# Nanobody interface replacements against the probable Fe(2+)-trafficking protein

Target, probable Fe(2+)-trafficking protein: MTRTVLCRKYKEELPGLERPPYPGAKGEDIYNHVSQQAWGDWQKHQTLLINERRLNMMNAEDRKFLQGEMDKYLSGEEYAKADGYVPPAE

Starting nanobody binder, numbered sequentially along the chain: QVQLVESGGGSVQAGGSLRLSCAASGYGSSNYNMGWFRQAPGKEREGVAALIRPLGKTYYADSVKGRFTVSLDNAKNTVYLQMNSLKPEDTALYYCAAIKDIPLEVLDPGWYDYWGQGTQVTVSA

Modelled complex:
Amino acid sequence: MTRTVLCRKYKEELPGLERPPYPGAKGEDIYNHVSQQAWGDWQKHQTLLINERRLNMMNAEDRKFLQGEMDKYLSGEEYAKADGYVPPAE
Amino acid sequence: QVQLVESGGGSVQAGGSLRLSCAASGYGSSNYNMGWFRQAPGKEREGVAALIRPLGKTYYADSVKGRFTVSLDNAKNTVYLQMNSLKPEDTALYYCAAIKDIPLEVLDPGWYDYWGQGTQVTVSA
């Protein structure tokens, strides 16, 4: 049986993640409030952001930017978008 | 459900080379991101290198940059760590690890879900 959560982004009961995707309290928050679909959609958006803005995952400022964008994206607020790129379908 | 098996460890003299292998198996394992980690006695496990598939990028700790190289054999679903110019400081138990999502901190062991048993690397002066 697939567990469900009341997804903060999509505002409905949807299948949840099988485990926290982040260490610590942020991971528990996502595990309890973010659906599998919303998390998967963020993963696609994250990839676009990293590639389009040429972010370096070893750079602390770039990781801080990504963390902020993740928080906005998963809450349903406005988020940074990749300039002019249409993401491939998954 | 991903299983990881490391091999290729051993003893070498300083300046020598070793190639570690990490064979991955299990459903969906070919889509996972892979990291190499190491732990010396009495020390914390530390990140060595990572391969992030959706980005097509590899990352290295400063202490190994220029000496170690990660590579992937998709047909065998195996990740390699080529270790050149080895130093006694590289002596450790080396682990392979995997995670499905892009980890925000690619060399932080706390982000990785699946782990191998480890393979010992010993570098003598």

All structures and outcomes here are computed predictions, with no binding measurements behind them.

## Trial 1: P54A

The CDR2 replacement P54A is predicted to be harmless. Binder Pro54 only grazes target Thr47, and alanine does the same, so the proline ring appears to contribute little here. Elsewhere, binder Asp113 loses its packing against target Arg19. With no gain, the starting design remains the template, the best design so far.

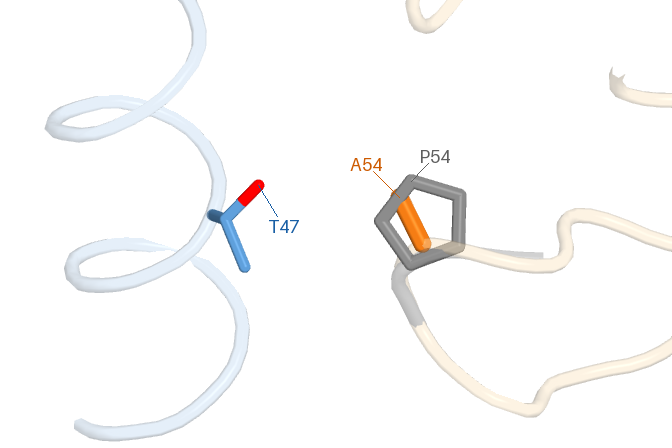
P54A beside target Thr47, with the old side chain in gray, the new one in orange and target residues in blue. Here and below, any dashes link polar atoms that lie close in one sampled model; the description keeps to bonds found in a majority of the models.

## Trial 2: W111F

In CDR3, W111F is predicted to be helpful. Binder Trp111 lies against Tyr22 and Pro23 in a target loop, and phenylalanine keeps these partners, while binder Ile102 gains contact with target Thr47. The smaller ring may let CDR3 settle more comfortably against the target. This variant becomes the template.

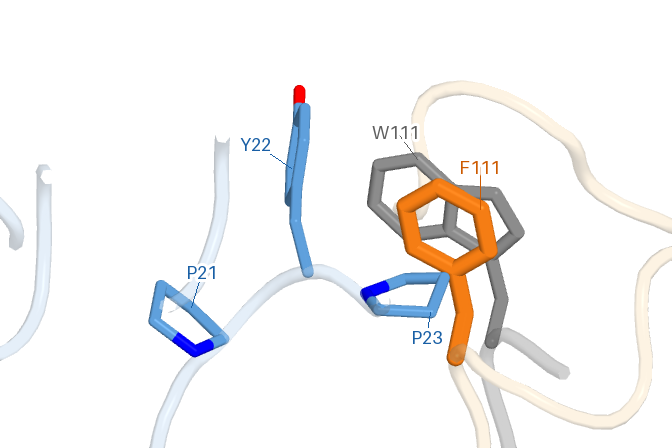
W111F with target Pro21, Tyr22 and Pro23.

## Trial 3: E105M

E105M, also in CDR3, is predicted to be harmless. Binder Glu105 has only marginal contact with Arg63 on a target helix, whereas methionine rests against it. A flexible nonpolar side chain can lie along an arginine, but the closer contact brings no net benefit, and the template keeps Glu105.

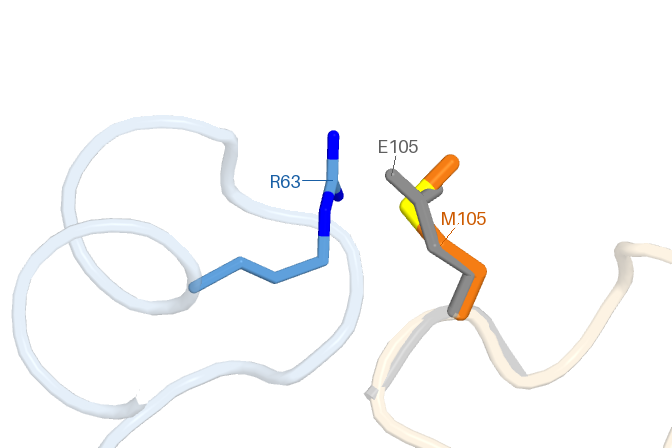
E105M next to target Arg63.

## Trial 4: I102K

The prediction for I102K in CDR3 is that it is severely harmful. Binder Ile102 sits against Gln46 and Thr47 on a target helix, and its backbone forms a hydrogen bond with target Gln43. With lysine, the complex can no longer be modelled reliably. A long, charged side chain probably cannot substitute for compact nonpolar packing here. Ile102 is retained.

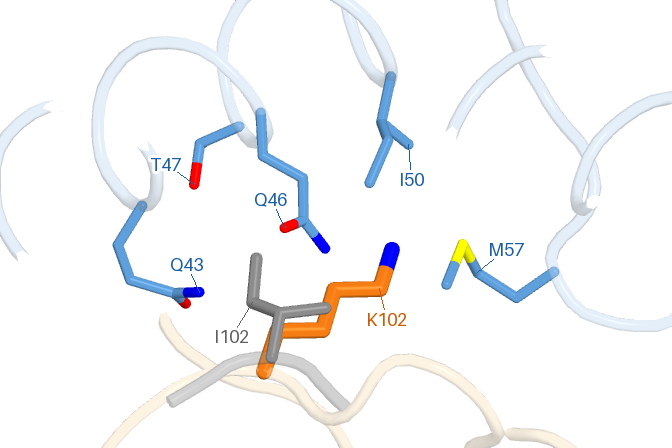
I102K laid onto the earlier design's pose, with target Gln43, Gln46, Thr47, Ile50 and Met57.

## Trial 5: L104P

At CDR3 position 104, L104P is predicted to be harmless. Binder Leu104 reaches target Tyr22, Arg63, Leu66 and Gln67. Proline keeps only Tyr22, and binder Ile102 loses target Thr47. The unchanged outcome suggests that nonpolar contact with Tyr22 matters more than the wider reach, although proline's rigidity could also compensate. The template is unchanged.

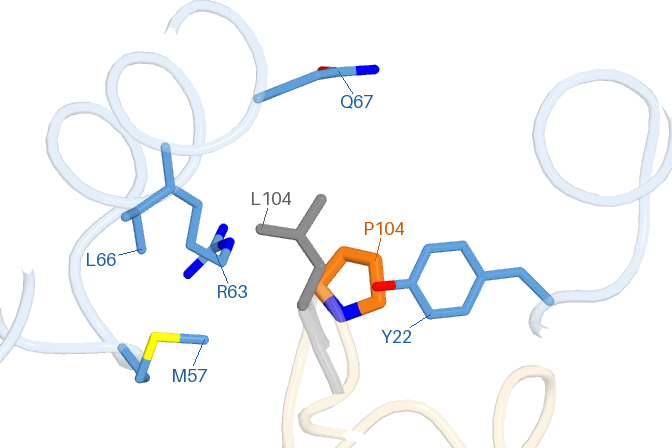
L104P among target Tyr22, Met57, Arg63, Leu66 and Gln67.

## Trial 6: D101Y

D101Y in CDR3 is predicted to be helpful. Binder Asp101 hydrogen-bonds to target Trp39 and touches Gln43. Tyrosine gives up the hydrogen bond and lies against target Pro21, Trp39 and Gln43. Meanwhile, binder Ile102 loses target Thr47, and binder Leu104 loses target Arg63 and Leu66.

The gain could come from the added ring or from removing a charge that is costly to bury beside nonpolar residues. Tyr101 joins Phe111 in the template.

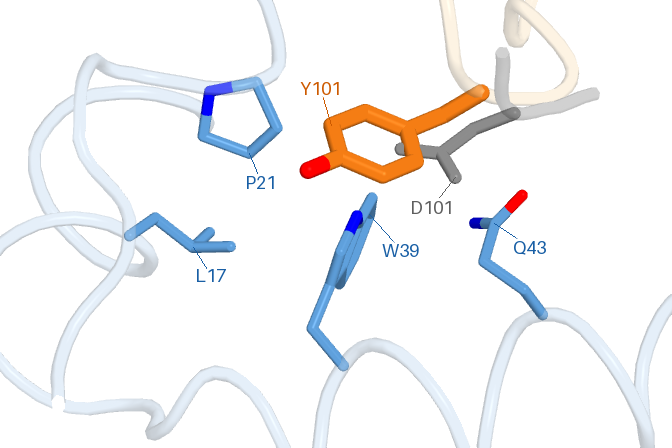
D101Y with target Leu17, Pro21, Trp39 and Gln43.

## Trial 7: Y59N

Y59N, a CDR2 replacement, is predicted to be harmful. Binder Tyr59 covers Met57 and Met58 in a target loop, while asparagine reaches only Met58. Methionines associate well with aromatic rings, and a short polar amide is probably a poor substitute on this hydrophobic patch. Tyr59 stays.

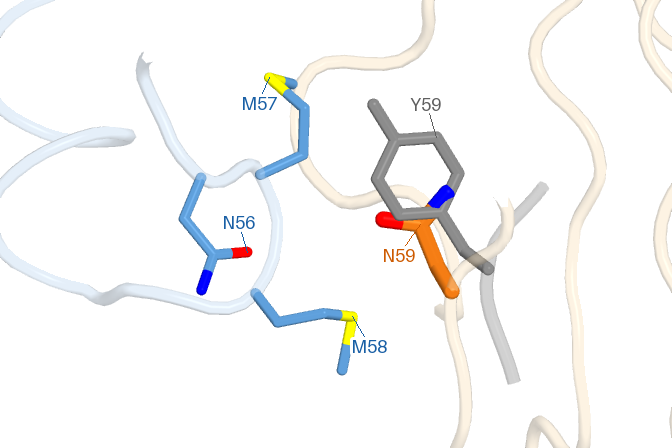
Y59N near target Asn56, Met57 and Met58.

## Trial 8: P54A

Applied to the template that now carries W111F/D101Y, P54A is again predicted to be harmless. Both proline and alanine at this binder position merely brush target Thr47. The CDR3 changes have apparently not made this CDR2 residue more important, and Pro54 is kept.

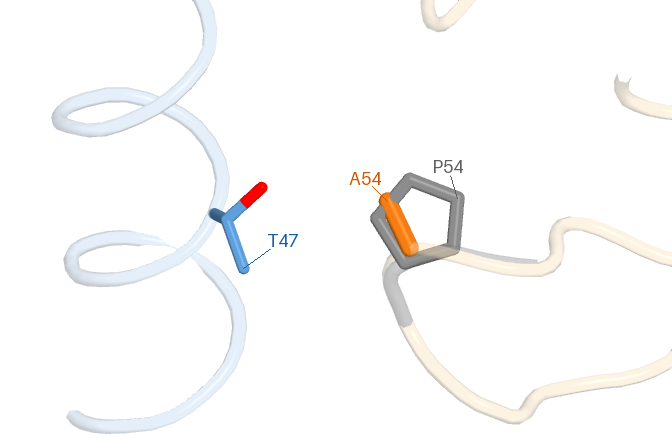
P54A alongside target Thr47.

## Trial 9: Y101S

The CDR3 replacement Y101S is predicted to be harmless. Serine loses the contacts of binder Tyr101 with target Pro21 and Gln43, but touches and hydrogen-bonds to target Trp39. Binder Leu104 also regains target Arg63.

An aromatic ring is therefore not required at position 101. Serine and tyrosine are both uncharged, which suggests that the charge of aspartate is the liability. The template keeps Tyr101.

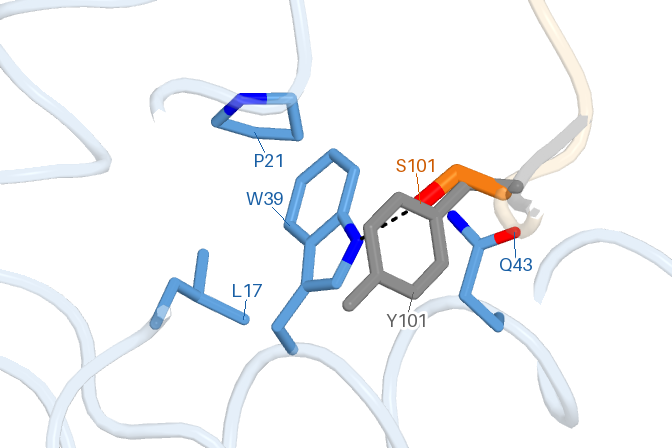
Y101S with target Leu17, Pro21, Trp39 and Gln43.

## Trial 10: L55V

In CDR2, L55V is predicted to be harmless. Binder Leu55 leans on Thr47 and Ile50 of a target helix, and valine holds these contacts while adding target Asn51. Either branched aliphatic side chain seems able to cover this patch. Without an improvement, the replacement is not carried forward.

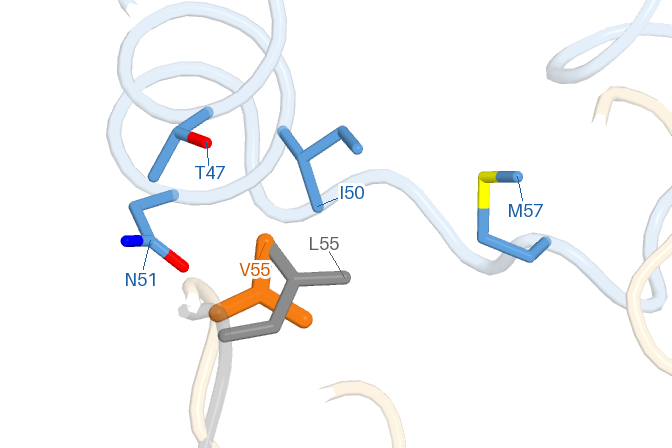
L55V against target Thr47, Ile50, Asn51 and Met57.

## Trial 11: P54Y

P54Y in CDR2 is predicted to be harmful. Binder Pro54 lightly touches target Thr47, whereas tyrosine finds no stable partner on the target. Losing so slight a contact hardly explains the result. Because alanine is tolerated, the bulk of tyrosine is a likelier cause than the loss of proline, perhaps through an effect on loop shape. Pro54 remains.

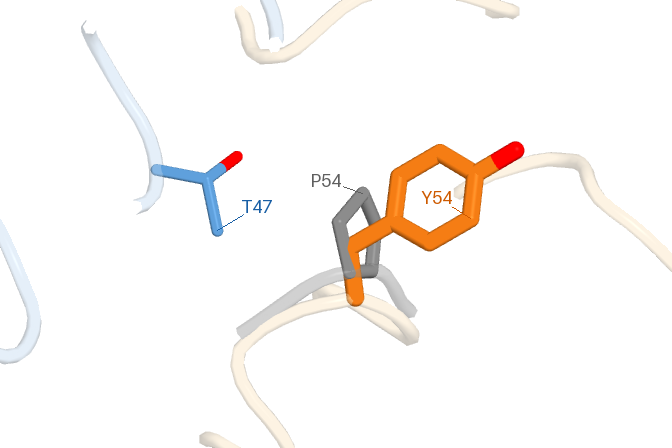
P54Y near target Thr47.

## Trial 12: E105D

Shortening the acidic side chain in CDR3 with E105D is predicted to be harmless. Where binder Glu105 hardly reaches target Arg63, aspartate contacts it and forms a salt bridge. Ion pairs exposed to water often yield little net energy, which may apply here. As with methionine, closer engagement of Arg63 brings no advantage, and the template is unchanged.

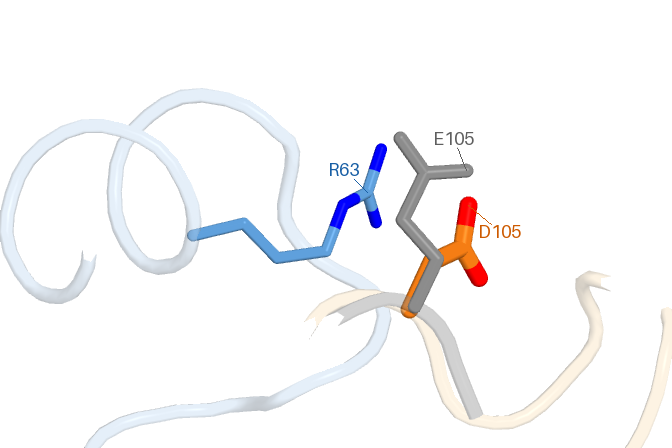
E105D beside target Arg63.

## Trial 13: L55G

L55G, in CDR2, is predicted to be harmful. Glycine loses the contacts of binder Leu55 with target Thr47 and Ile50 and only skims Asn51. The backbone hydrogen bond from binder Ile102 to target Gln43 also disappears. Together with the tolerance for valine, this suggests that position 55 needs some nonpolar bulk against the helix. Leu55 is retained.

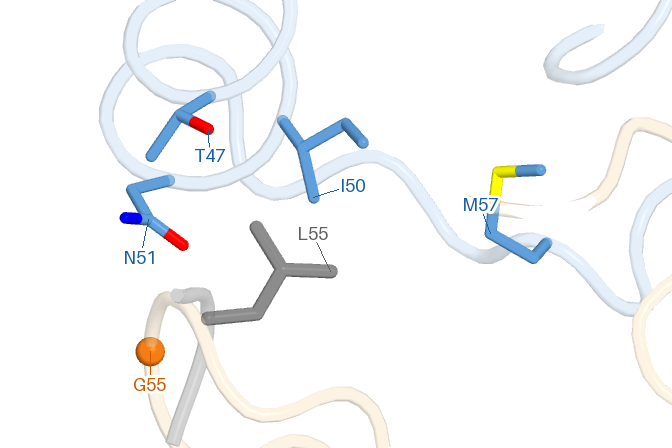
L55G with target Thr47, Ile50, Asn51 and Met57.

## Trial 14: L104G

The CDR3 replacement L104G is predicted to be very harmful. In the current template, binder Leu104 nestles against target Tyr22 and Met70, and the glycine variant yields no dependable binding pose. Unlike proline, which an earlier template tolerates, glycine offers no nonpolar side chain and loosens the backbone. Either effect could undermine the interface, and Leu104 stays.

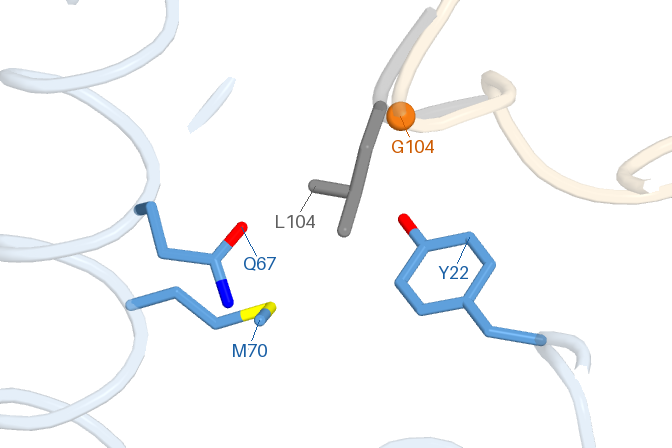
L104G laid onto the earlier design's pose, with target Tyr22, Gln67 and Met70.

## Trial 15: L104W

Enlarging the same residue with L104W is predicted to be harmful. Tryptophan keeps the contacts of binder Leu104 with target Tyr22 and Met70, hydrogen-bonds to Tyr22, and extends to target Lys26 and Gln67. These added contacts do not explain the decline. The indole may be too large to fit without strain, implying a preference for moderate size. The template keeps leucine.

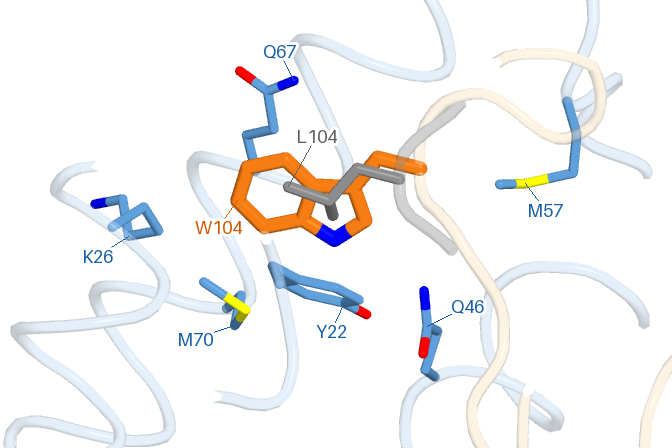
L104W among target Tyr22, Lys26, Gln46, Met57, Gln67 and Met70.

## Trial 16: I99T

I99T in CDR3 is predicted to be helpful. Neither isoleucine nor threonine at this binder position has a lasting contact with the target, and binder Ile102 loses its backbone hydrogen bond to target Gln43. The contacts therefore do not account for the gain. A smaller, more polar residue may act indirectly on the conformation of CDR3. Thr99 enters the template alongside Tyr101 and Phe111.

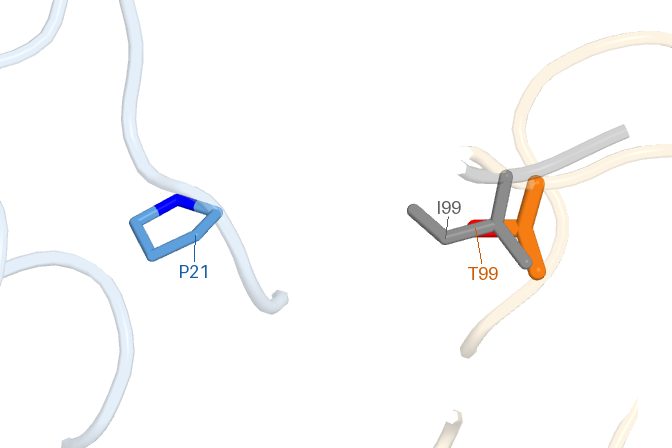
I99T with target Pro21.

## Trial 17: F111Q

At CDR3 position 111, F111Q is predicted to be harmless. Binder Phe111 lies against target Tyr22 and Pro23, which glutamine only brushes, and binder Leu104 loses target Met70. Aromatic packing at this position thus appears dispensable, so the earlier gain may owe more to removing tryptophan than to adding phenylalanine. Phe111 is kept.

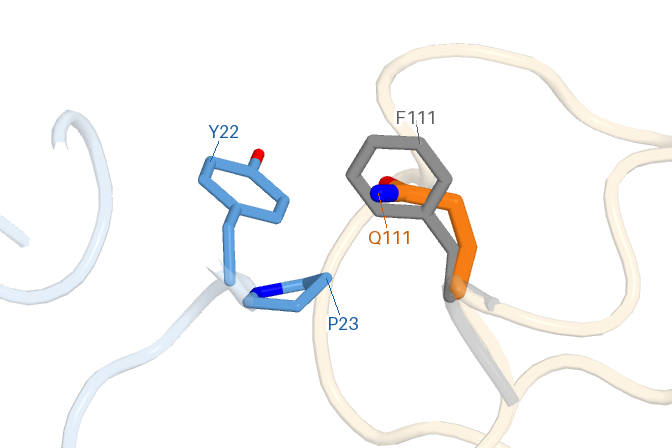
F111Q beside target Tyr22 and Pro23.

## Trial 18: Y59G

Y59G in CDR2 is predicted to be harmful. Glycine gives up the hold of binder Tyr59 on target Met57 and keeps only a faint contact with Met58. Elsewhere, binder Lys57 meets target Ile50, and binder Glu105 forms a salt bridge with target Arg63, but these do not compensate. As with asparagine, leaving the methionine patch uncovered is the probable cost. Tyr59 remains.

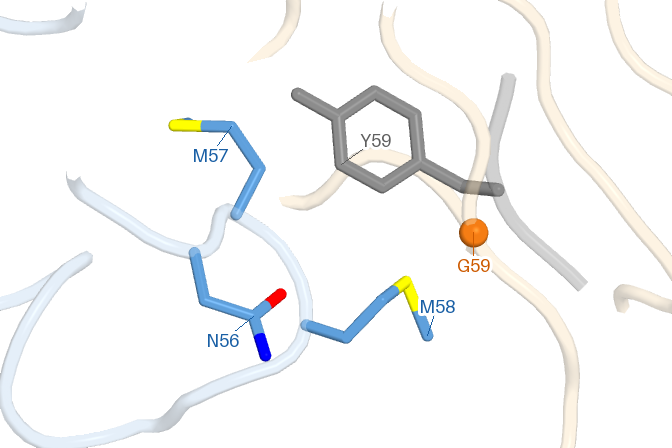
Y59G near target Asn56, Met57 and Met58.

## Trial 19: F111W

Restoring the original CDR3 residue with F111W is predicted to be strongly harmful. Tryptophan contacts target Tyr22 and Pro23, just as binder Phe111 does. Binder Ile102 regains its backbone hydrogen bond to target Gln43, while binder Leu104 loses target Met70.

The Met70 contact is also lost with the harmless glutamine, so the contacts do not explain so large a decline. All the variants at position 111 are consistent with the indole being too bulky for this site. The template keeps Phe111.

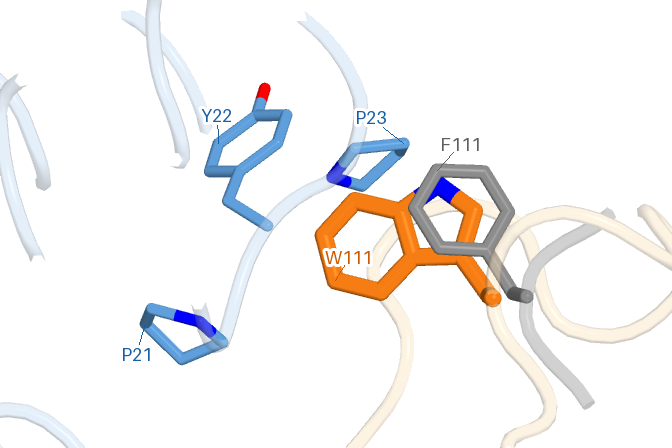
F111W with target Pro21, Tyr22 and Pro23.

## Final design

The best design overall carries I99T/D101Y/W111F, all in CDR3. It is predicted to be far better than the starting nanobody, and its interface is modelled with confidence.

Final sequence: QVQLVESGGGSVQAGGSLRLSCAASGYGSSNYNMGWFRQAPGKEREGVAALIRPLGKTYYADSVKGRFTVSLDNAKNTVYLQMNSLKPEDTALYYCAATKYIPLEVLDPGFYDYWGQGTQVTVSA

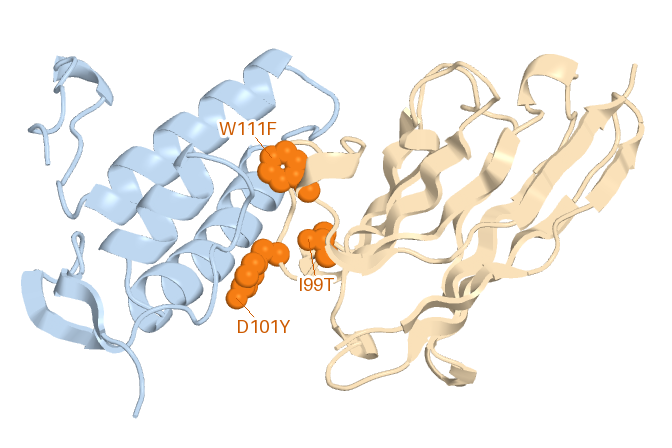
The whole final complex, with the target in pale blue, the binder in pale orange and the side chains that differ from the start as orange spheres.

## What the target wants from a binder

The predictions favor nonpolar side chains of suitable size at binder positions 55, 59, 102 and 104. Position 55 takes leucine or valine against target Thr47 and Ile50, and position 59 does best with tyrosine over target Met57 and Met58. Binder Ile102 lies against target Gln46, with its backbone hydrogen-bonded to target Tyr22 in the final model. Position 104 suits a medium-sized residue such as leucine against target Tyr22 and Met70. Binder Val106 and Leu107 also contact target Met57 and Met58, respectively, and binder Asp113 forms a salt bridge with target Arg19, but their importance is untested.

Around this core, the predictions favor an uncharged residue at binder position 101, either tyrosine or serine, beside target Trp39. Phenylalanine or glutamine suits position 111 near target Tyr22 and Pro23, and threonine is preferred to isoleucine at 99. Position 54 accepts proline or alanine, and position 105 gains nothing from closer contact with target Arg63.

The binder residues to avoid, according to the predictions, are lysine at 102, aspartate at 101, glycine at 55, 59 or 104, and asparagine at 59. Excess bulk is also disfavored, namely tyrosine at 54 and tryptophan at 104 or 111, even where the larger side chain touches more of the target.